The target is a Bacillales protein assigned to the glyoxalase/bleomycin resistance protein/dioxygenase superfamily. Its binding site is mostly helical, with loops contributing at the edges.

Target sequence: MQLNEDDRELIGIYQRAGGELAQAIEGLSGRDLDRTREPGKWSIREIVHHIVDCDMNYFQINRYALADTGETYFFPVFDAGVWNRTMQHAMRSVEREVKLFGAMRDYIAYLCTVLPGAMDRTLVHEHGRAQVRDAIRHDIAHAAHHIRQIRETRSVHRL

The starting design is a 77-residue minibinder: MSNFDSRERKLKSPKGRPVVLFTFPLRDEDSGEDYYFAVAIFKSRDGKVIGELDARQEPGESEDELVARAARLVDKV

Here is the predicted structure of the unmutated complex.
Amino acid sequence: MQLNEDDRELIGIYQRAGGELAQAIEGLSGRDLDRTREPGKWSIREIVHHIVDCDMNYFQINRYALADTGETYFFPVFDAGVWNRTMQHAMRSVEREVKLFGAMRDYIAYLCTVLPGAMDRTLVHEHGRAQVRDAIRHDIAHAAHHIRQIRETRSVHRL
Amino acid sequence: MSNFDSRERKLKSPKGRPVVLFTFPLRDEDSGEDYYFAVAIFKSRDGKVIGELDARQEPGESEDELVARAARLVDKV
Repeated sequence: MQLNEDDRELIGIYQRAGGELAQAIEGLSGRDLDRTREPGKWSIREIVHHIVDCDMNYFQINRYALADTGETYFFPVFDAGVWNRTMQHAMRSVEREVKLFGAMRDYIAYLCTVLPGAMDRTLVHEHGRAQVRDAIRHDIAHAAHHIRQIRETRSVHRL
Repeated sequence: MSNFDSRERKLKSPKGRPVVLFTFPLRDEDSGEDYYFAVAIFKSRDGKVIGELDARQEPGESEDELVARAARLVDKV
């Protein structure tokens, strides 16, 4: 089965998010990464780690959907605030995380391209059903939202 | 928690450029705020993607107003 043009387009957007994240933090010092868009909000550093935490969960979801076994997927408990604290997002560098994010996006995009009917395959989960296409659309929006927050933080601080 | 709800819309910018636009109800995990996020994909006359942009719902803006604003932004790229 061949990808239609709309699905090829979605896969492209999904995959380019790796470069978009890298570009969004390009040139920032460690001190710059600790800037926030407003007091009490996450810093750029914390946002990058959050993107990767979420995308790791999405990576596994996408693999389950692409495997298309019909088995029910159960979403793991995930509290972003707890993970921010326990994984010490405020204290860790982001270089490994940017590379990991790009690699995860590259791999899922690859599978969507090479597996027959990939975008039409279904995730059966505890709340219903979704196609791979629906999961890809969600992941695009989530990363774009947080990358926009990084860019807003840069703008506020003229970085 | 994953939310796979999105709405796809096929429309034209005010200058007539074909746009595929989708919106998502999201919750910002940092602030706890609910909002719509939009991604607009604009195409050439033969349907090839030539660009993309995103937009976040502004305070007081409806989902439909966000869609209209995103479509107007396509003409400014």

The binder lays its strands across a histidine-rich target helix that includes Arg137, Ala141 and His145. It also reaches a helix near the target's N-terminus and a target loop bearing Arg37 and Trp42. All structures and binding outcomes here are computed predictions, not measurements. Each design is compared with its parent, the best design so far.

## Design 1: F37D

Does the F37D variant outperform the starting design at binding?

Prediction: No, it underperforms. The binder's Phe37, on the third strand, rests against target Ala144 and His145. The variant cannot be placed reliably, so its contacts are unknown, but a short, charged aspartate is probably a poor cover for this patch.

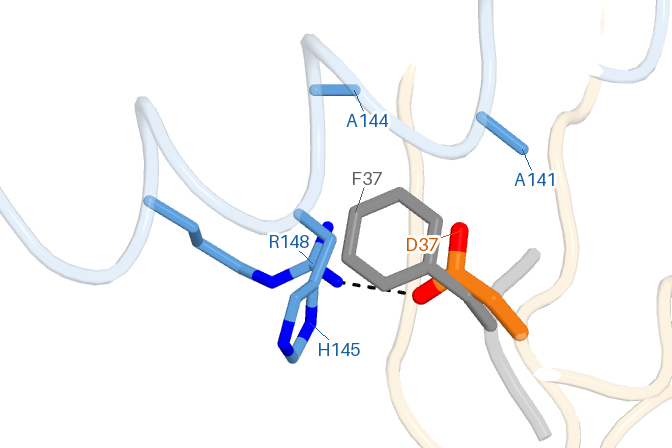
F37D is shown with the old side chain in gray, the new one in orange, and target Ala141, Ala144, His145 and Arg148 in blue. Here and below, any dashes link polar atoms that lie close in one sampled model; the text follows the consensus of the predictions, so the two can differ.

## Design 2: E29Q

What happens to binding when E29Q is introduced?

Prediction: Binding decreases sharply. From a binder loop, Glu29 hydrogen-bonds to target His50, His142 and His146 and touches Trp42 and Ala80. The glutamine variant yields no trustworthy pose. Since glutamine is similar in size but neutral, the histidine cluster may favor a negative charge.

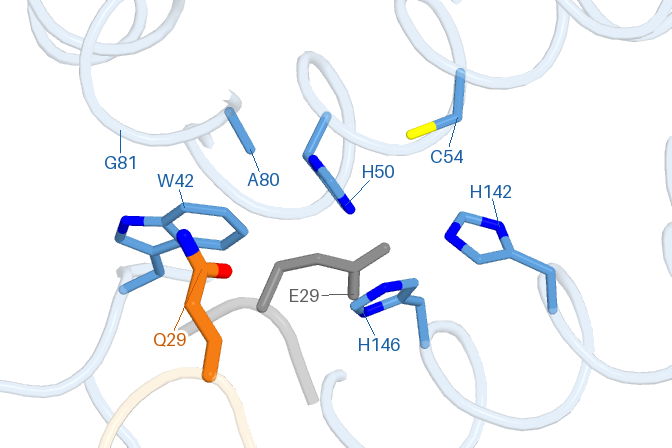
E29Q is shown with target residues including Trp42, His50, His142 and His146.

## Design 3: K43Y

Would you keep the K43Y variant or drop it?

Prediction: Drop it; binding suffers. Lys43, on the binder's third strand, forms a salt bridge with target Asp6. Tyrosine lacks the charge for that pairing, a plausible cause, although the variant's placement is too uncertain to confirm it.

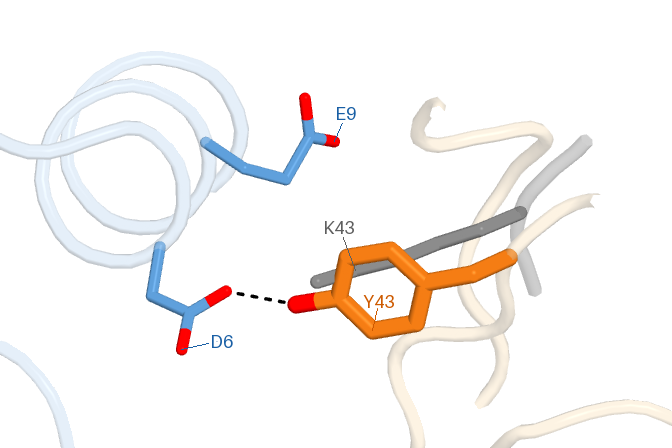
K43Y appears beside target Asp6 and Glu9.

## Design 4: Y35F

Does Y35F hurt binding?

Prediction: No, it helps greatly. Tyr35, on the binder's third strand, lies against target His145 and hydrogen-bonds to it. Phenylalanine keeps the packing without the hydroxyl, and binder Val49 gains contact with target Glu5. Burying the hydroxyl may cost more than its bond repays. Y35F is carried forward.

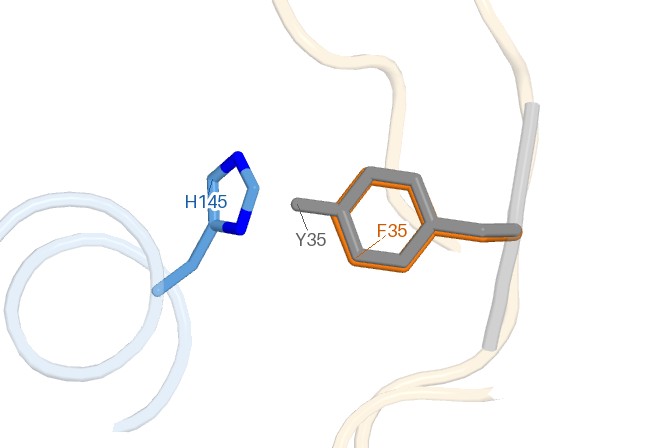
Y35F appears beside target His145.

## Design 5: F37L

Suppose F37L were introduced. What would happen to binding?

Prediction: It would probably weaken a great deal. In this parent, Phe37 spans target Ala141, Ala144 and His145, whereas leucine reaches only Ala141. Binder Glu8 also loses its salt bridge to target Arg137. Hydrophobicity alone seems insufficient without the breadth of the ring.

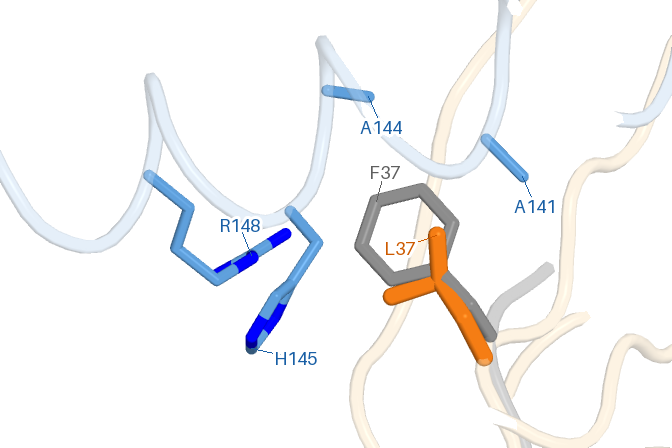
F37L is shown with target Ala141, Ala144, His145 and Arg148.

## Design 6: D30L

What is the binding outcome of D30L?

Prediction: A large reduction. The binder's loop residue Asp30 forms a salt bridge with target Arg37 and a hydrogen bond to the Trp42 backbone. Leucine retains packing against target Lys41 and Trp42 but makes neither polar link, which likely explains the drop. Binder Asp28 also loses its bonds to target Arg37 and His145.

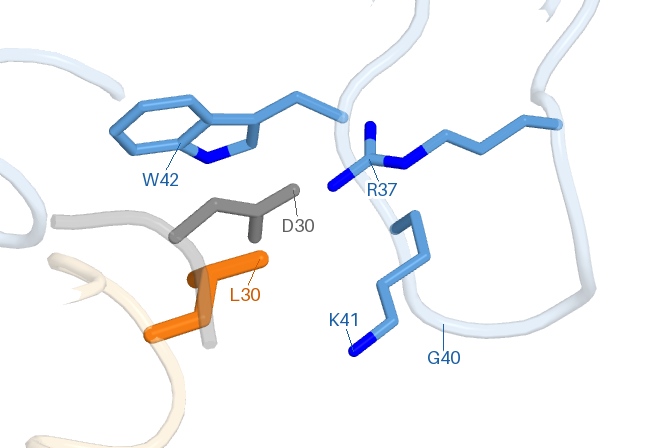
D30L is shown with target Arg37, Gly40, Lys41 and Trp42.

## Design 7: D30N

Does the D30N variant outperform the parent at binding?

Prediction: No, they perform alike. Asparagine gives up the salt bridge to target Arg37 but preserves the hydrogen bond to the Trp42 backbone. Set beside leucine, this suggests that the backbone bond matters more than the charge. The parent keeps Asp30.

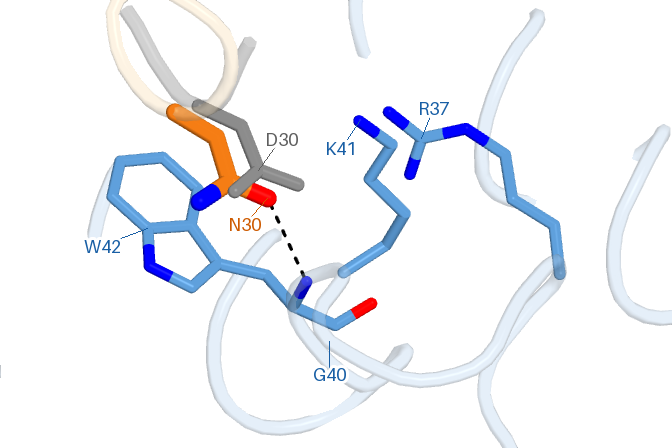
D30N is shown with target Arg37, Gly40, Lys41 and Trp42.

## Design 8: S2P

What happens to binding with S2P in place?

Prediction: Binding increases. Ser2, in the binder's N-terminal loop, only grazes target His125 and His127. Proline instead nestles against target Tyr58, Ile61, Phe75 and His138, and binder Met1 joins it on Phe75. The nonpolar ring appears to suit this largely hydrophobic patch. S2P joins Y35F in the parent.

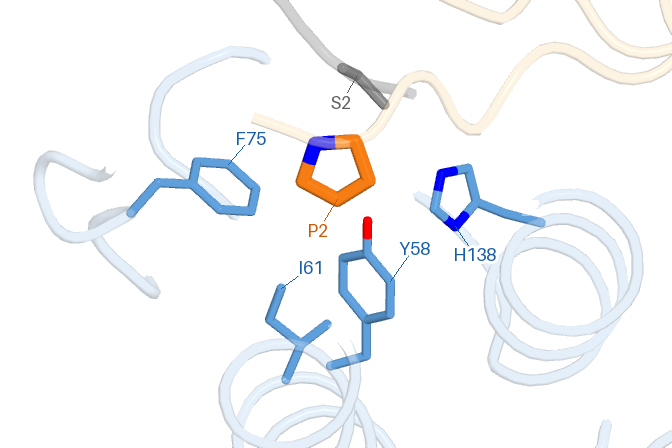
S2P is shown near target Tyr58, Ile61, Phe75 and His138, with the old binder laid onto the new pose.

## Design 9: F35W

Would you keep the F35W variant or drop it?

Prediction: Drop it; binding suffers badly. The binder's Phe35 sits against target His145, while tryptophan finds no consistent contact with the target. Its larger ring system probably cannot settle into the same space.

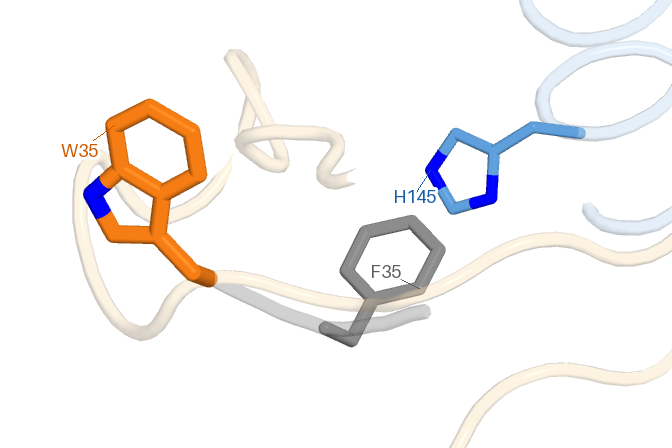
F35W appears beside target His145.

## Design 10: E29D

Does E29D hurt binding?

Prediction: No, binding is essentially unchanged. The shorter aspartate still touches target His50 and Ala80 but loses Trp42 and the hydrogen bonds to the histidines. Taken with E29Q, this points to negative charge as more important than those particular bonds. The parent keeps Glu29.

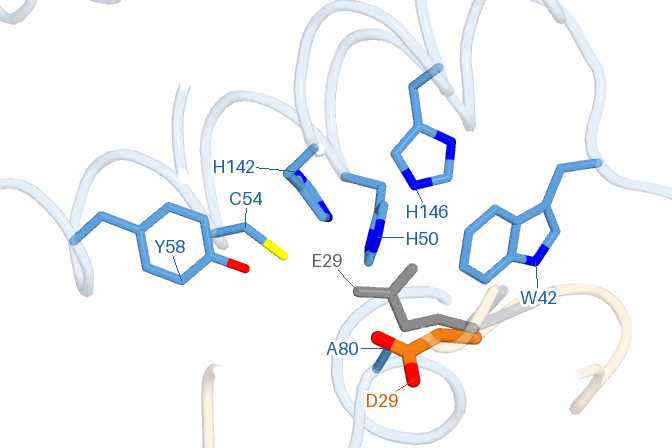
E29D is shown with target residues including Trp42, His50, Ala80, His142 and His146.

## Design 11: L26K

Suppose the binder carried L26K. What would happen to its binding?

Prediction: It would probably weaken severely. Leu26, on the binder's second strand, covers target Ala141. Lysine holds no stable contact, the binder shifts, and its Asp28 lets go of target His145 and Gln149. A charge is likely unwelcome over the alanine's nonpolar surface.

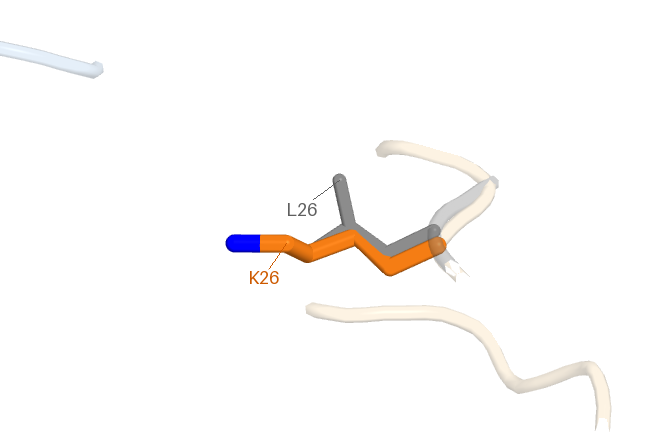
L26K is shown with the old binder laid onto the new pose and no target residue close enough to draw.

## Design 12: D30L

What is the binding outcome of D30L now that the parent carries S2P/Y35F?

Prediction: A reduction. Leucine again touches target Lys41 and Trp42 while forfeiting aspartate's polar links, and binder Asp28 loses its hydrogen bonds to target His145 and Gln149. A new salt bridge from binder Lys43 to target Glu9 apparently does not compensate.

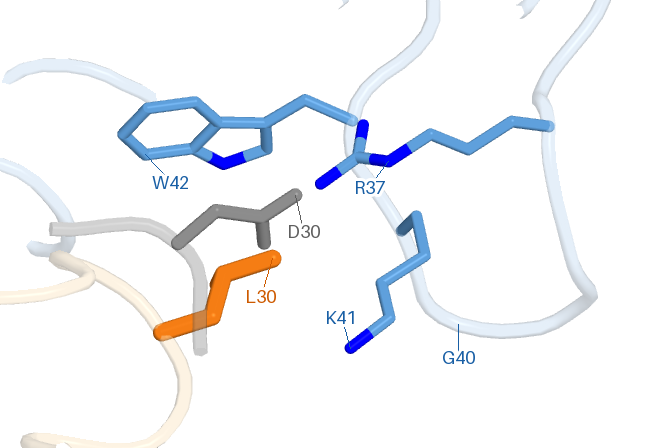
D30L is shown with target Arg37, Gly40, Lys41 and Trp42.

## Design 13: S6Q

Does the S6Q variant outperform the parent at binding?

Prediction: No, they perform about equally. The binder's loop residue Ser6 just brushes target Arg137, whereas glutamine hydrogen-bonds to it and to the Asp134 backbone. However, binder Glu8 loses its salt bridge to that arginine, so gains and losses may cancel. Ser6 stays.

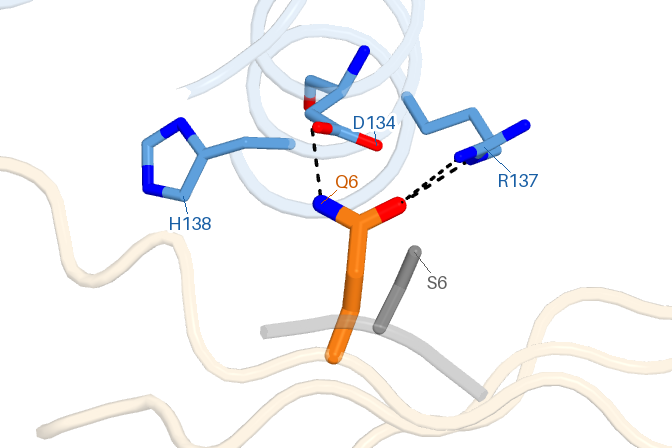
S6Q appears beside target Asp134, Arg137 and His138.

## Design 14: F4Y

What happens to binding when F4Y is introduced?

Prediction: Binding stays put. Phe4, in the binder's N-terminal loop, lies among target Leu123, Ala130, Asp134, Ala135 and His138. Tyrosine keeps those contacts while losing target Phe75 and His125, so either ring seems to fill the site adequately. The parent keeps Phe4.

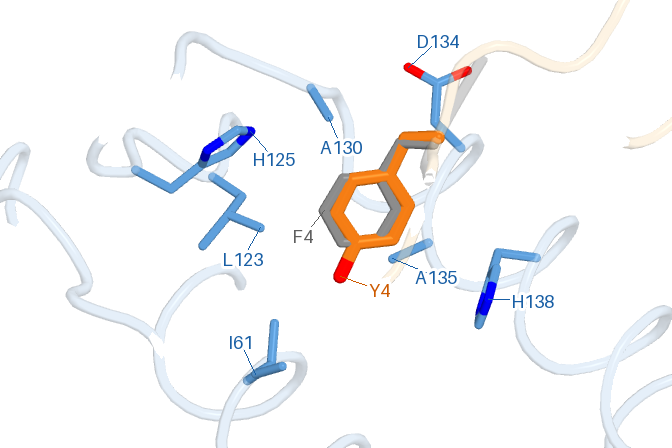
F4Y is shown with target residues including Leu123, Ala130, Asp134, Ala135 and His138.

## Design 15: D30W

Would you keep the D30W variant or drop it?

Prediction: Drop it; binding suffers. Tryptophan spreads over target Gly40, Lys41 and Trp42 but lacks aspartate's links to Arg37 and the Trp42 backbone. Binder Asp28 again loses its hold on target His145 and Gln149. Added bulk seems no substitute for the backbone hydrogen bond.

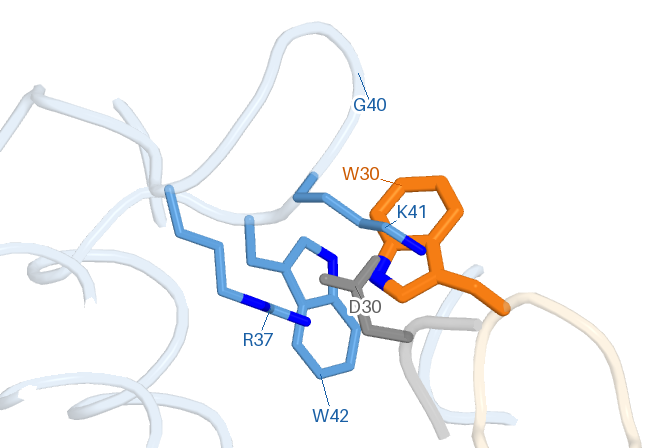
D30W is shown with target Arg37, Gly40, Lys41 and Trp42.

## Design 16: F24V

Does F24V hurt binding?

Prediction: No, it helps. On the binder's second strand, valine meets target Arg137, His138 and Ala141, just as phenylalanine does. Nearby, binder Ser6 gains a hydrogen bond to target Arg137, and binder Phe22 reaches target Ile140. The smaller side chain may let its neighbors settle closer to the helix, and valine also suits strands well. F24V is carried forward.

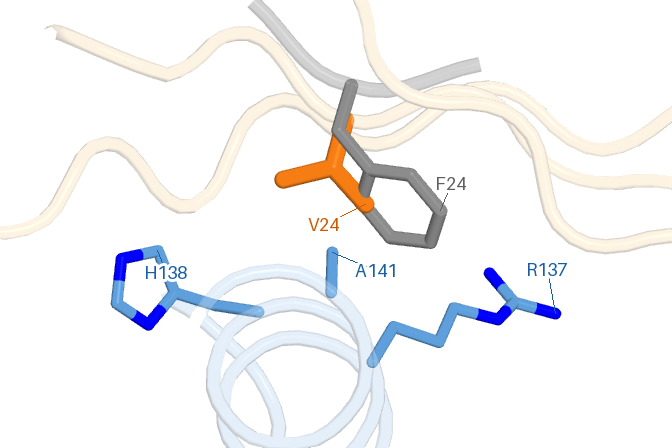
F24V appears beside target Arg137, His138 and Ala141.

## Design 17: E8R

Suppose E8R were introduced. What would happen to binding?

Prediction: Probably little change at all. Glu8, on the binder's first strand, pairs with target Arg137 but sits near the like charge of target Asp6. Arginine reverses the arrangement, pairing with Asp6 and lying against Arg137. Either charge seems to bring both attraction and repulsion. Glu8 stays.

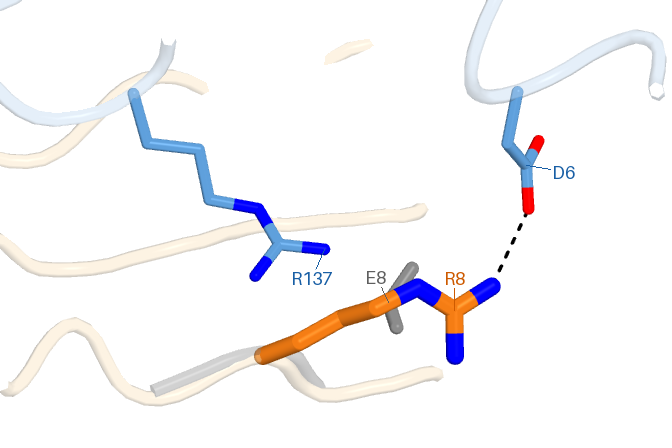
E8R is shown with target Asp6 and Arg137.

## Design 18: F35K

What is the binding outcome of F35K?

Prediction: A reduction. Lysine gives up phenylalanine's packing against target His145 and finds no lasting partner, while binder Asp28 loses its hydrogen bond to target Gln149. A flexible, charged chain seems a poor replacement for a flat ring here.

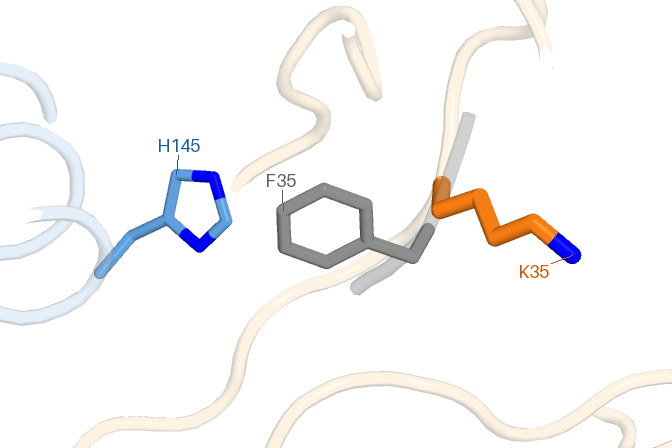
F35K appears beside target His145.

## Design 19: L26Y

Does the L26Y variant outperform the parent at binding?

Prediction: No, it underperforms. In this parent, Leu26 contacts target Ala141, His142 and His145. Tyrosine adds hydrogen bonds to target His142 and His146 but leaves Ala141, and binder Phe4 and Val24 both lose target His138. The disturbed packing probably outweighs the new bonds, and Leu26 stays.

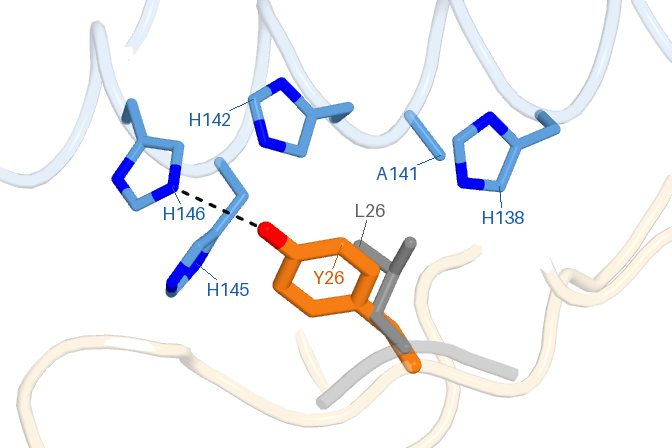
L26Y is shown with target His138, Ala141, His142, His145 and His146.

## The best design and what the target favors

The best design in the series is Design 16, carrying S2P/F24V/Y35F. It is predicted to bind far better than the start, and its interface is modelled with confidence.

Its sequence: MPNFDSRERKLKSPKGRPVVLFTVPLRDEDSGEDFYFAVAIFKSRDGKVIGELDARQEPGESEDELVARAARLVDKV

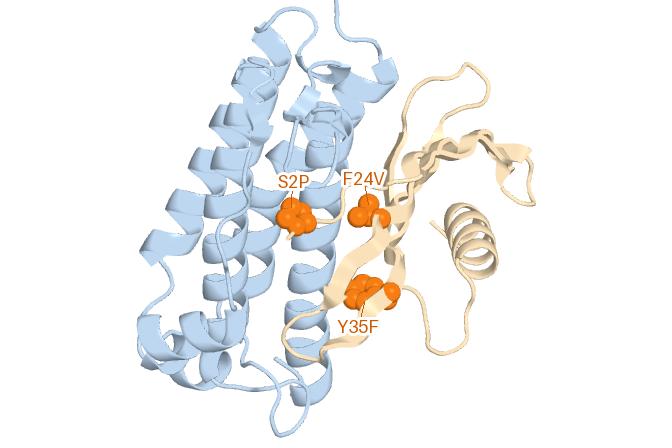
The whole final complex is shown with the target in pale blue, the binder in pale orange, and the side chains changed by S2P/F24V/Y35F as orange spheres.

Along the target helix from Arg137 to His145, the predictions favor nonpolar binder side chains of well-matched size: valine over phenylalanine at 24, leucine at 26, and phenylalanine at 35 and 37. They disfavor the charged residues tried at 26, 35 and 37, as well as tyrosine at 26, tyrosine or tryptophan at 35, and leucine at 37. Near the binder's N-terminus, they favor proline at 2 against the patch around target Phe75 and accept phenylalanine or tyrosine at 4.

In the binder loop at 29 and 30, the predictions favor polar chemistry. Position 29 does best with an acid of either length, even though Glu29 touches only target Ala80 in the final model, so the contacts do not fully explain that preference. Position 30 does best with aspartate or asparagine, which can hydrogen-bond to the target's Trp42 backbone. Glutamine at 29 and bulky hydrophobic residues at 30 are the changes to avoid. Elsewhere on the binder, lysine is favored over tyrosine at 43, opposite target Asp6, while positions 6 and 8 tolerate the polar alternatives tried.